The target is a glyoxalase-related protein domain-containing protein from Rubellimicrobium.

Target sequence: MIRLTDVGTTMTSHETARSREVLKTEARIWREQCQARGEPVTHGAALEAVARRHGFRDWNAACGLLPERDPAPLASGERVAGTYLGHPFEGVLVAATPLGAGQSRVTVLFDAPVNVTAGSPYAHLRQRVTATLDEDGTSPARTGNGEPHMRLRRA

Starting binder: QTYHYANITEDDLRIHMPNAREIYSIGQEQLREADSRAARRRARQRFRKNAPSIDELLAIVLDQSPDEDLRDQARRLRRRVRRTLRRLAA

Folding the sequences together gives this model.
């Protein structure tokens, strides 16, 4: 479980999102730096070095495990869907703020109010909610049944 | 469907109008700030996709609010949304 990212890397942010495209860019930049130092390296050597820096055995292993491009980050105005406290919703993402460590604080405006206290004579309706989500669109907070407070995806 | 319209408070109705404005404002800002053909296309698509959400919030205000000033605000915003959609369809 010891990876280059655990020893020599301080970042897991969007700026270092791991895809083949990002690693190729890093390799190009690193190769340019090597050439400026009078230590030229080939394109293939740069790719291998970057792959190993990120904890892959070689470039071929990185290609087998990484997508070609990073998924686009969530942006305000996007339509979203998912569950909130077990209730399905569709809505609009009105804010998304990166928090680091792969997490984001999001505010969602549901198309229709969600009754979070089913069975009560006085319904508690929620239509605007803020949650912290991990990279998978899942809140770390859980209900008593172990279900995430929110699951969110692009619609 | 278990929407309880009888359980929507006056405070909830007051939140509906600002929420509708927020979605509208996000869309208008993106239309205004778009600086490429691709960005303009995305902003137009997002506005079209979100307009029904704005309309639903406004419809609740118009149907259930006893506050005539709030109803007038909702009618004005609905007109702006519809005007924007017509421009985007052209």

All complexes described here are computed models, and every binding outcome is a prediction, not a measurement.

## Variant 1: Arg46Gln

In the starting design, the first parent, Arg46 on binder helix 2 forms a salt bridge with target Glu78. The variant is predicted to bind worse and has no reliable pose. Neutral glutamine probably cannot replace the charge pairing.

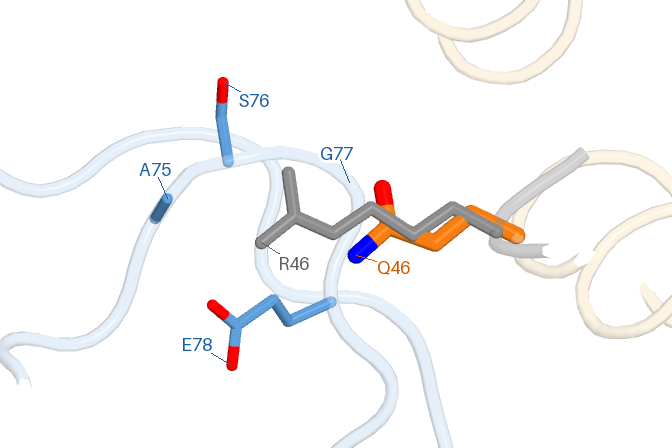
Arg46Gln near target Gly77 and Glu78, with the old side chain gray, the new one orange and target residues blue. Here and below, any dashes link polar atoms that lie close in one sampled model; some don't hold up in repeat predictions, and the text doesn't count them.

## Variant 2: Asn50Arg

Asn50, on helix 2, hydrogen-bonds to the backbone of target Gly77 and rests against Val92. Predicted binding is far worse, with the binder's placement uncertain. Arginine may be too long here, and its charge could repel target Arg79.

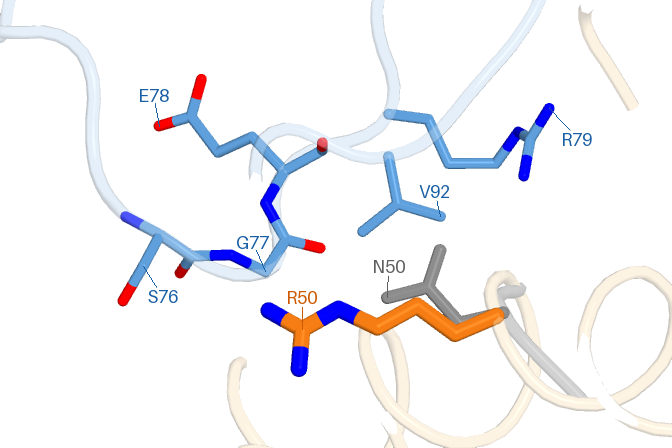
Asn50Arg laid onto the parent's pose, with target Gly77, Arg79 and Val92.

## Variant 3: Ser53Asn

Ser53, on helix 2, hydrogen-bonds to target Arg79 and Asp111. This variant is predicted to bind far worse, and no trustworthy pose emerges. Asparagine can also hydrogen-bond, so its size or geometry is the likely problem.

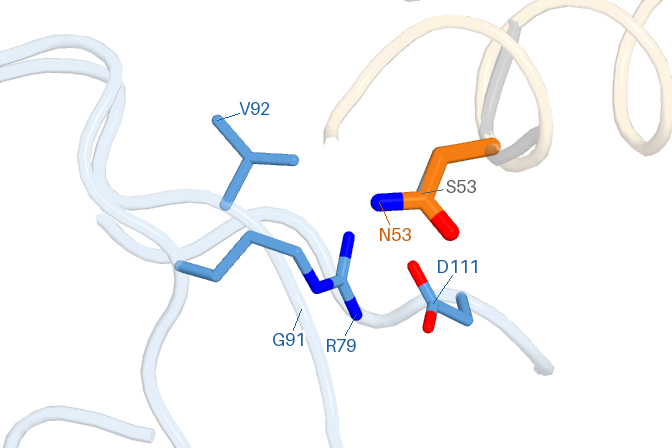
Ser53Asn laid onto the parent's pose, with target Arg79 and Asp111.

## Variant 4: Ile23Ala

Ile23, on helix 1, packs against target Val92 and Leu109. With alanine, the design is predicted to bind far worse and cannot be placed with confidence. A methyl group probably leaves this hydrophobic patch poorly covered.

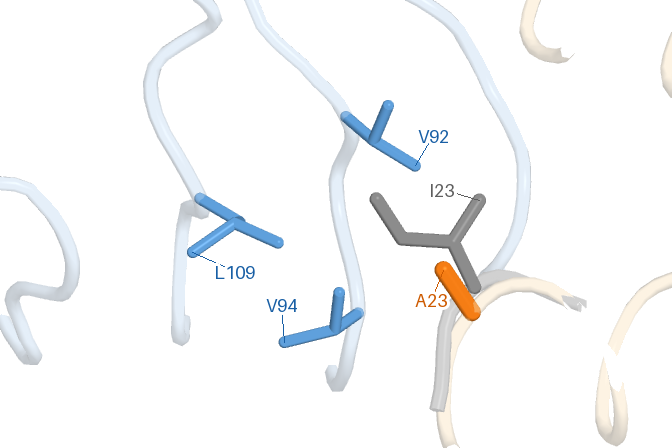
Ile23Ala laid onto the parent's pose, with target Val92, Val94 and Leu109.

## Variant 5: Asp12Leu + His16Ala + Glu56Met

On helix 1, Asp12 has no lasting target contact and His16 hydrogen-bonds to target Gln127. Glu56, on helix 2, grazes target Asp111. The combination is predicted to bind better and becomes the parent.

Leu12 packs against target Pro113 and Leu125, Met56 lies against Asp111, and Ala16 gives up the hydrogen bond. Added hydrophobic packing and the removal of an acid beside Asp111 could both help, but the mutations' contributions cannot be separated.

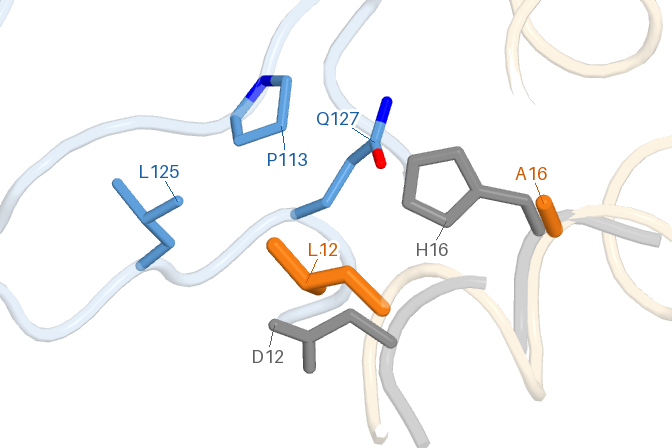
Asp12Leu and His16Ala, with target Pro113, Leu125 and Gln127.

## Variant 6: Tyr5Phe

Tyr5, early in helix 1, makes no consistent contact with the target. Removing its hydroxyl gives a design predicted to bind worse. Phe5 makes none either, so the contacts leave this unexplained.

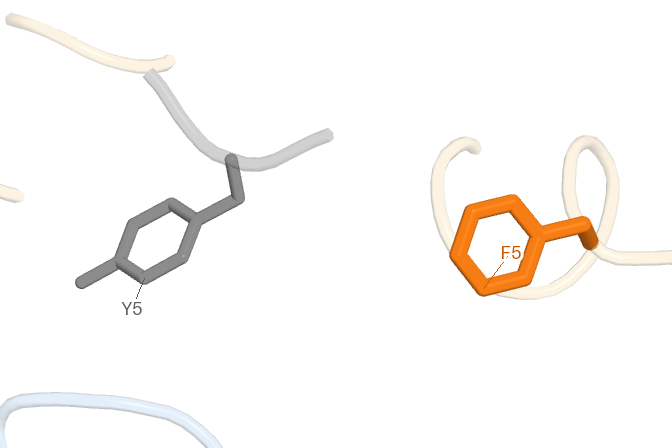
Tyr5Phe, with the parent laid onto the new pose and no target residue close enough to draw.

## Variant 7: Tyr5Ser

The same unengaged tyrosine becomes a small polar residue. Predicted binding is about the same, and the parent stays. Ser5 also lacks a stable contact, suggesting that the ring is dispensable.

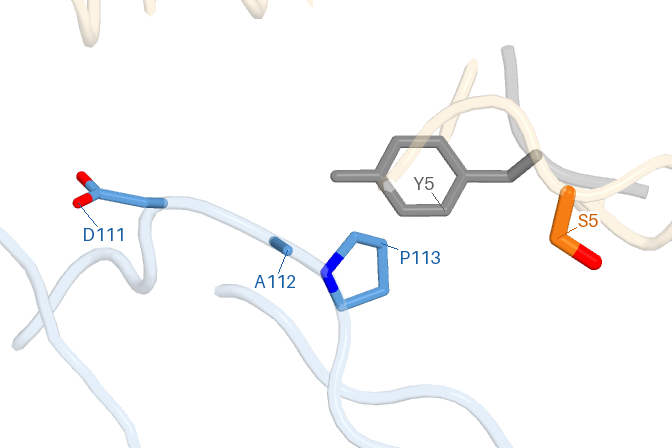
Tyr5Ser, with target Asp111, Ala112 and Pro113.

## Variant 8: Asn19Leu

Asn19, on helix 1, sits against target Leu109 and hydrogen-bonds to Arg128. The variant is predicted to bind worse.

Leu19 packs against target Val94 and Leu109, but the hydrogen bond is gone and the pose shifts. Binder Ile8 reaches target Gln127, and binder Asn50 bonds to target Arg79. Meanwhile, binder Leu12 leaves target Pro113, and binder Glu22 loses both Val94 and its salt bridge with Arg128. The new packing apparently fails to repay the lost polar contacts.

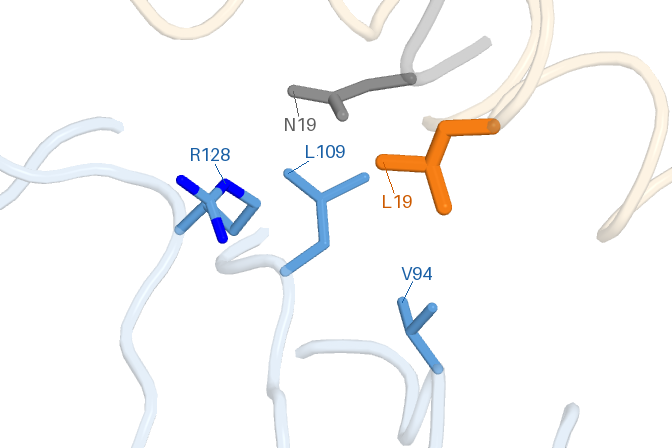
Asn19Leu, with target Val94, Leu109 and Arg128.

## Variant 9: Glu22Tyr

Glu22, on helix 1, lies against target Val94 and forms a salt bridge with Arg128. Tyrosine here is predicted to bind far worse, with no dependable pose. Losing the charge probably matters, and the bulky ring may add crowding.

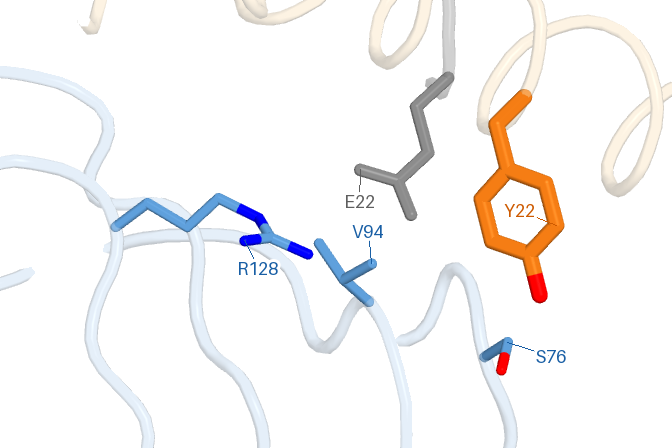
Glu22Tyr, with target Ser76, Val94 and Arg128.

## Variant 10: Tyr5Asn

Binder Tyr5, still without a steady partner, becomes asparagine. Predicted binding is essentially unchanged, and the mutation is not kept. Asn5 finds no regular contact, so this position seems to tolerate small polar residues without benefit.

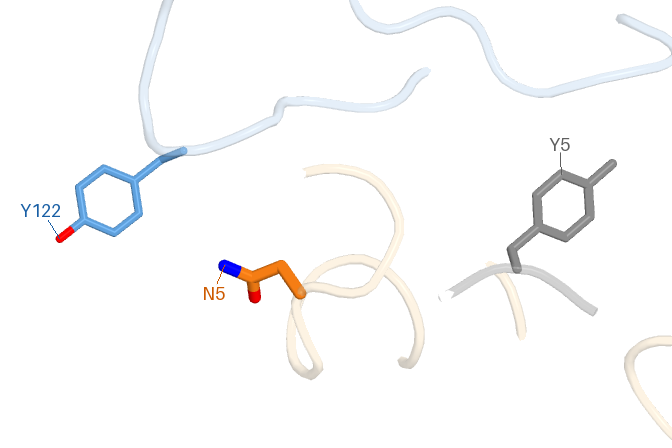
Tyr5Asn, with the parent laid onto the new pose, near target Tyr122.

## Variant 11: Ile15Thr

Ile15, on helix 1, has no persistent target contact. The variant is predicted to bind better and is the new parent. Thr15 has none either, so the contacts offer no explanation. A more polar residue may suit a position the target leaves uncovered.

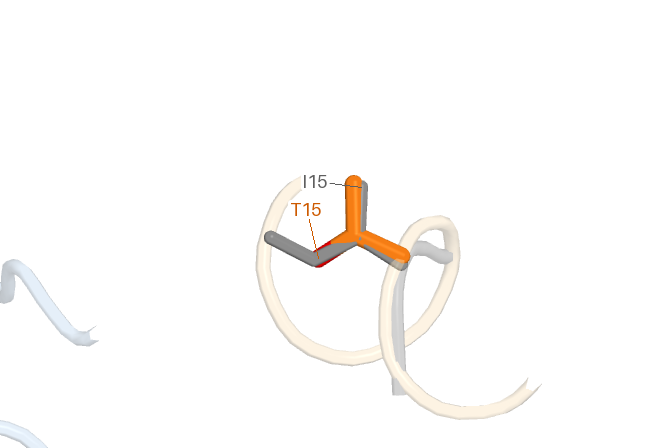
Ile15Thr, with no target residue close enough to draw.

## Variant 12: Leu57Lys

Leu57, on helix 2, only brushes target Leu109 and Gln127. With lysine, the design is predicted to bind better, and it replaces the parent.

Lys57 packs against both residues and hydrogen-bonds to the backbone of target Phe110. Target Arg79 trades its hydrogen bond with binder Ser53 for one with binder Asn50, and Ser53 now packs against Asp111. Lysine probably suits the site because its long carbon chain supplies packing while its amine reaches a backbone carbonyl.

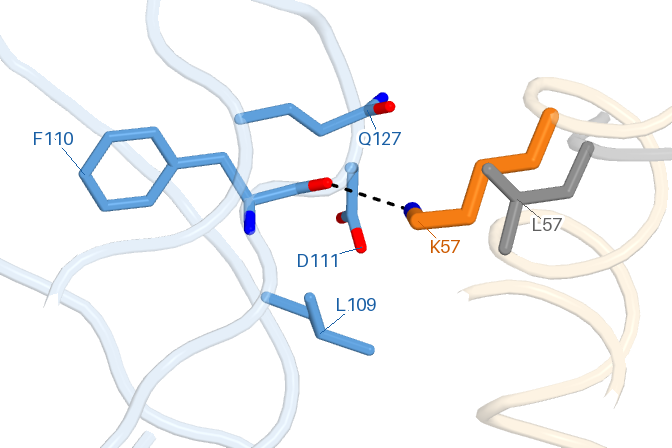
Leu57Lys, with target Leu109, Phe110, Asp111 and Gln127.

## Variant 13: Gln30Lys

Gln30, on helix 1, hydrogen-bonds to the backbone of target Ser76. The variant is predicted to bind about as well, so the parent stands. Lys30 only skims Ser76, which suggests that the hydrogen bond contributes little.

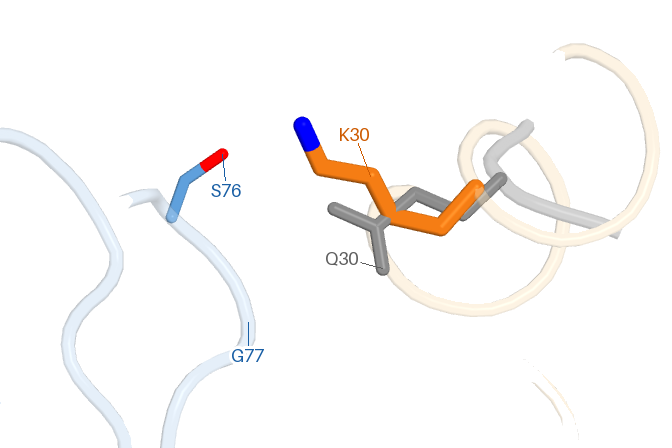
Gln30Lys, with target Ser76 and Gly77.

## Variant 14: Ile23Arg

Binder Ile23, which covers target Val92 and Leu109, now becomes a long, charged residue. The design is predicted to bind far worse, and its pose is unresolved. Burying a charge against these hydrophobic side chains is probably costly.

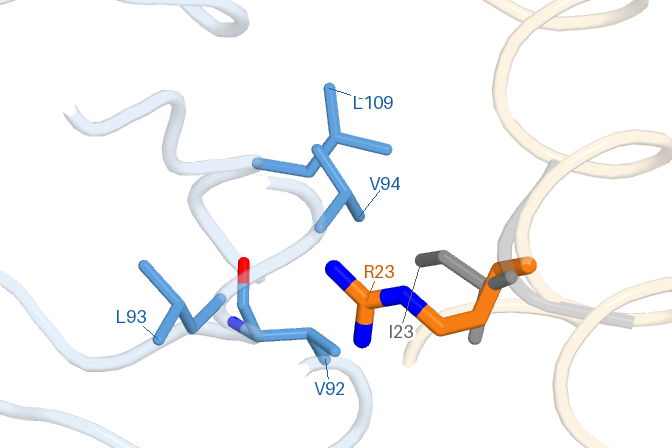
Ile23Arg laid onto the parent's pose, with target Val92, Val94 and Leu109.

## Variant 15: Ile26Val

Ile26, on helix 1, packs against target Ser76 and Val94. The smaller valine is predicted to bind worse. Val26 keeps Ser76 but loses Val94, and binder Lys57 stops packing against target Leu109. Isoleucine's extra carbon seems needed to reach the hydrophobic patch.

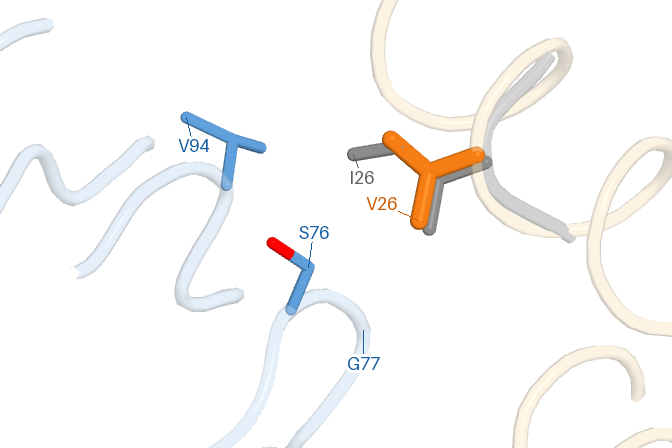
Ile26Val, with target Ser76, Gly77 and Val94.

## Variant 16: Tyr5Arg + Glu22Ala + Ile23Leu

In this parent, Tyr5 lightly touches target Tyr122, Glu22 engages Val94 and Arg128, and Ile23 covers Val92 and Leu109. Together, the mutations are predicted to bind worse and are dropped.

Leu23 preserves isoleucine's contacts, while Arg5 and Ala22 make no steady ones. The lost salt bridge is a plausible cause, consistent with Glu22Tyr, though this variant cannot isolate it.

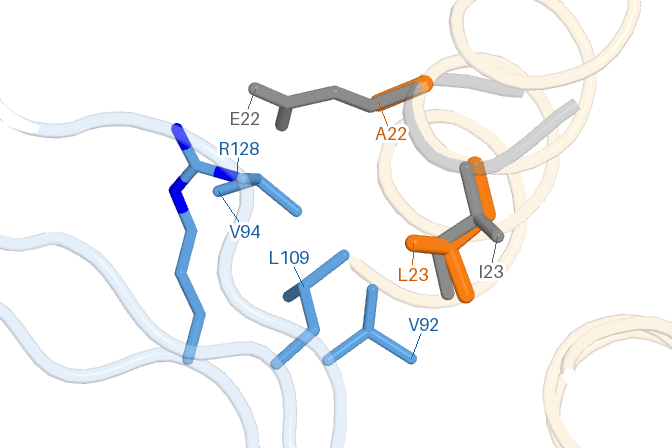
Ile23Leu and Glu22Ala, with target Val92, Val94, Leu109 and Arg128.

## What the target wants

The best design is variant 12, carrying Asp12Leu + Ile15Thr + His16Ala + Glu56Met + Leu57Lys. It has a confidently modelled interface and is predicted to bind far better than the start.

Final binder: QTYHYANITEDLLRTAMPNAREIYSIGQEQLREADSRAARRRARQRFRKNAPSIDMKLAIVLDQSPDEDLRDQARRLRRRVRRTLRRLAA

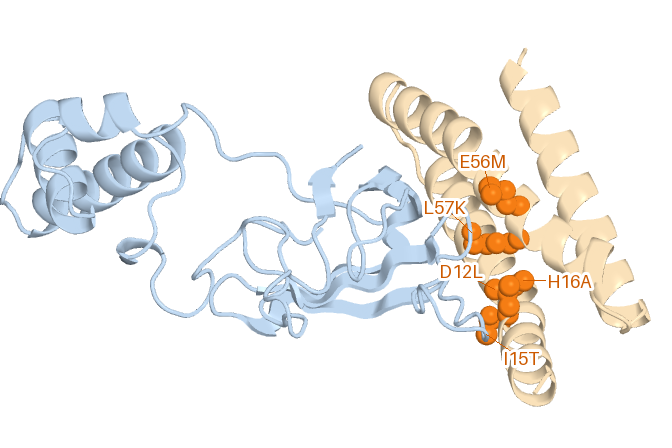
The final complex, with the target pale blue, the binder pale orange and side chains that differ from the start as orange spheres.

On binder helix 1, the predictions favor isoleucine at 23 and 26, covering the target's hydrophobic patch of Val92, Val94 and Leu109. Beside them, they favor Asn19 and Glu22 as polar partners for target Arg128.

On helix 2, they favor a positive charge at 46 for target Glu78, and compact hydrogen-bonding residues, Asn50 and Ser53, near target Gly77, Arg79 and Asp111. Position 57 suits lysine, which both packs and bonds to the target's Phe110 backbone.

Binder Leu12 and Met56 add packing around target Asp111 to Pro113, although they are favored only as a set with Ala16. Thr15 is preferred for reasons the contacts do not reveal. Position 30 accepts lysine, and position 5 accepts serine or asparagine but fares worse with phenylalanine.

The predictions argue against shrinking the side chain at 23 or 26, placing a charge at 23, enlarging 50 or 53, making 19 hydrophobic, or removing the charge at 22 or 46.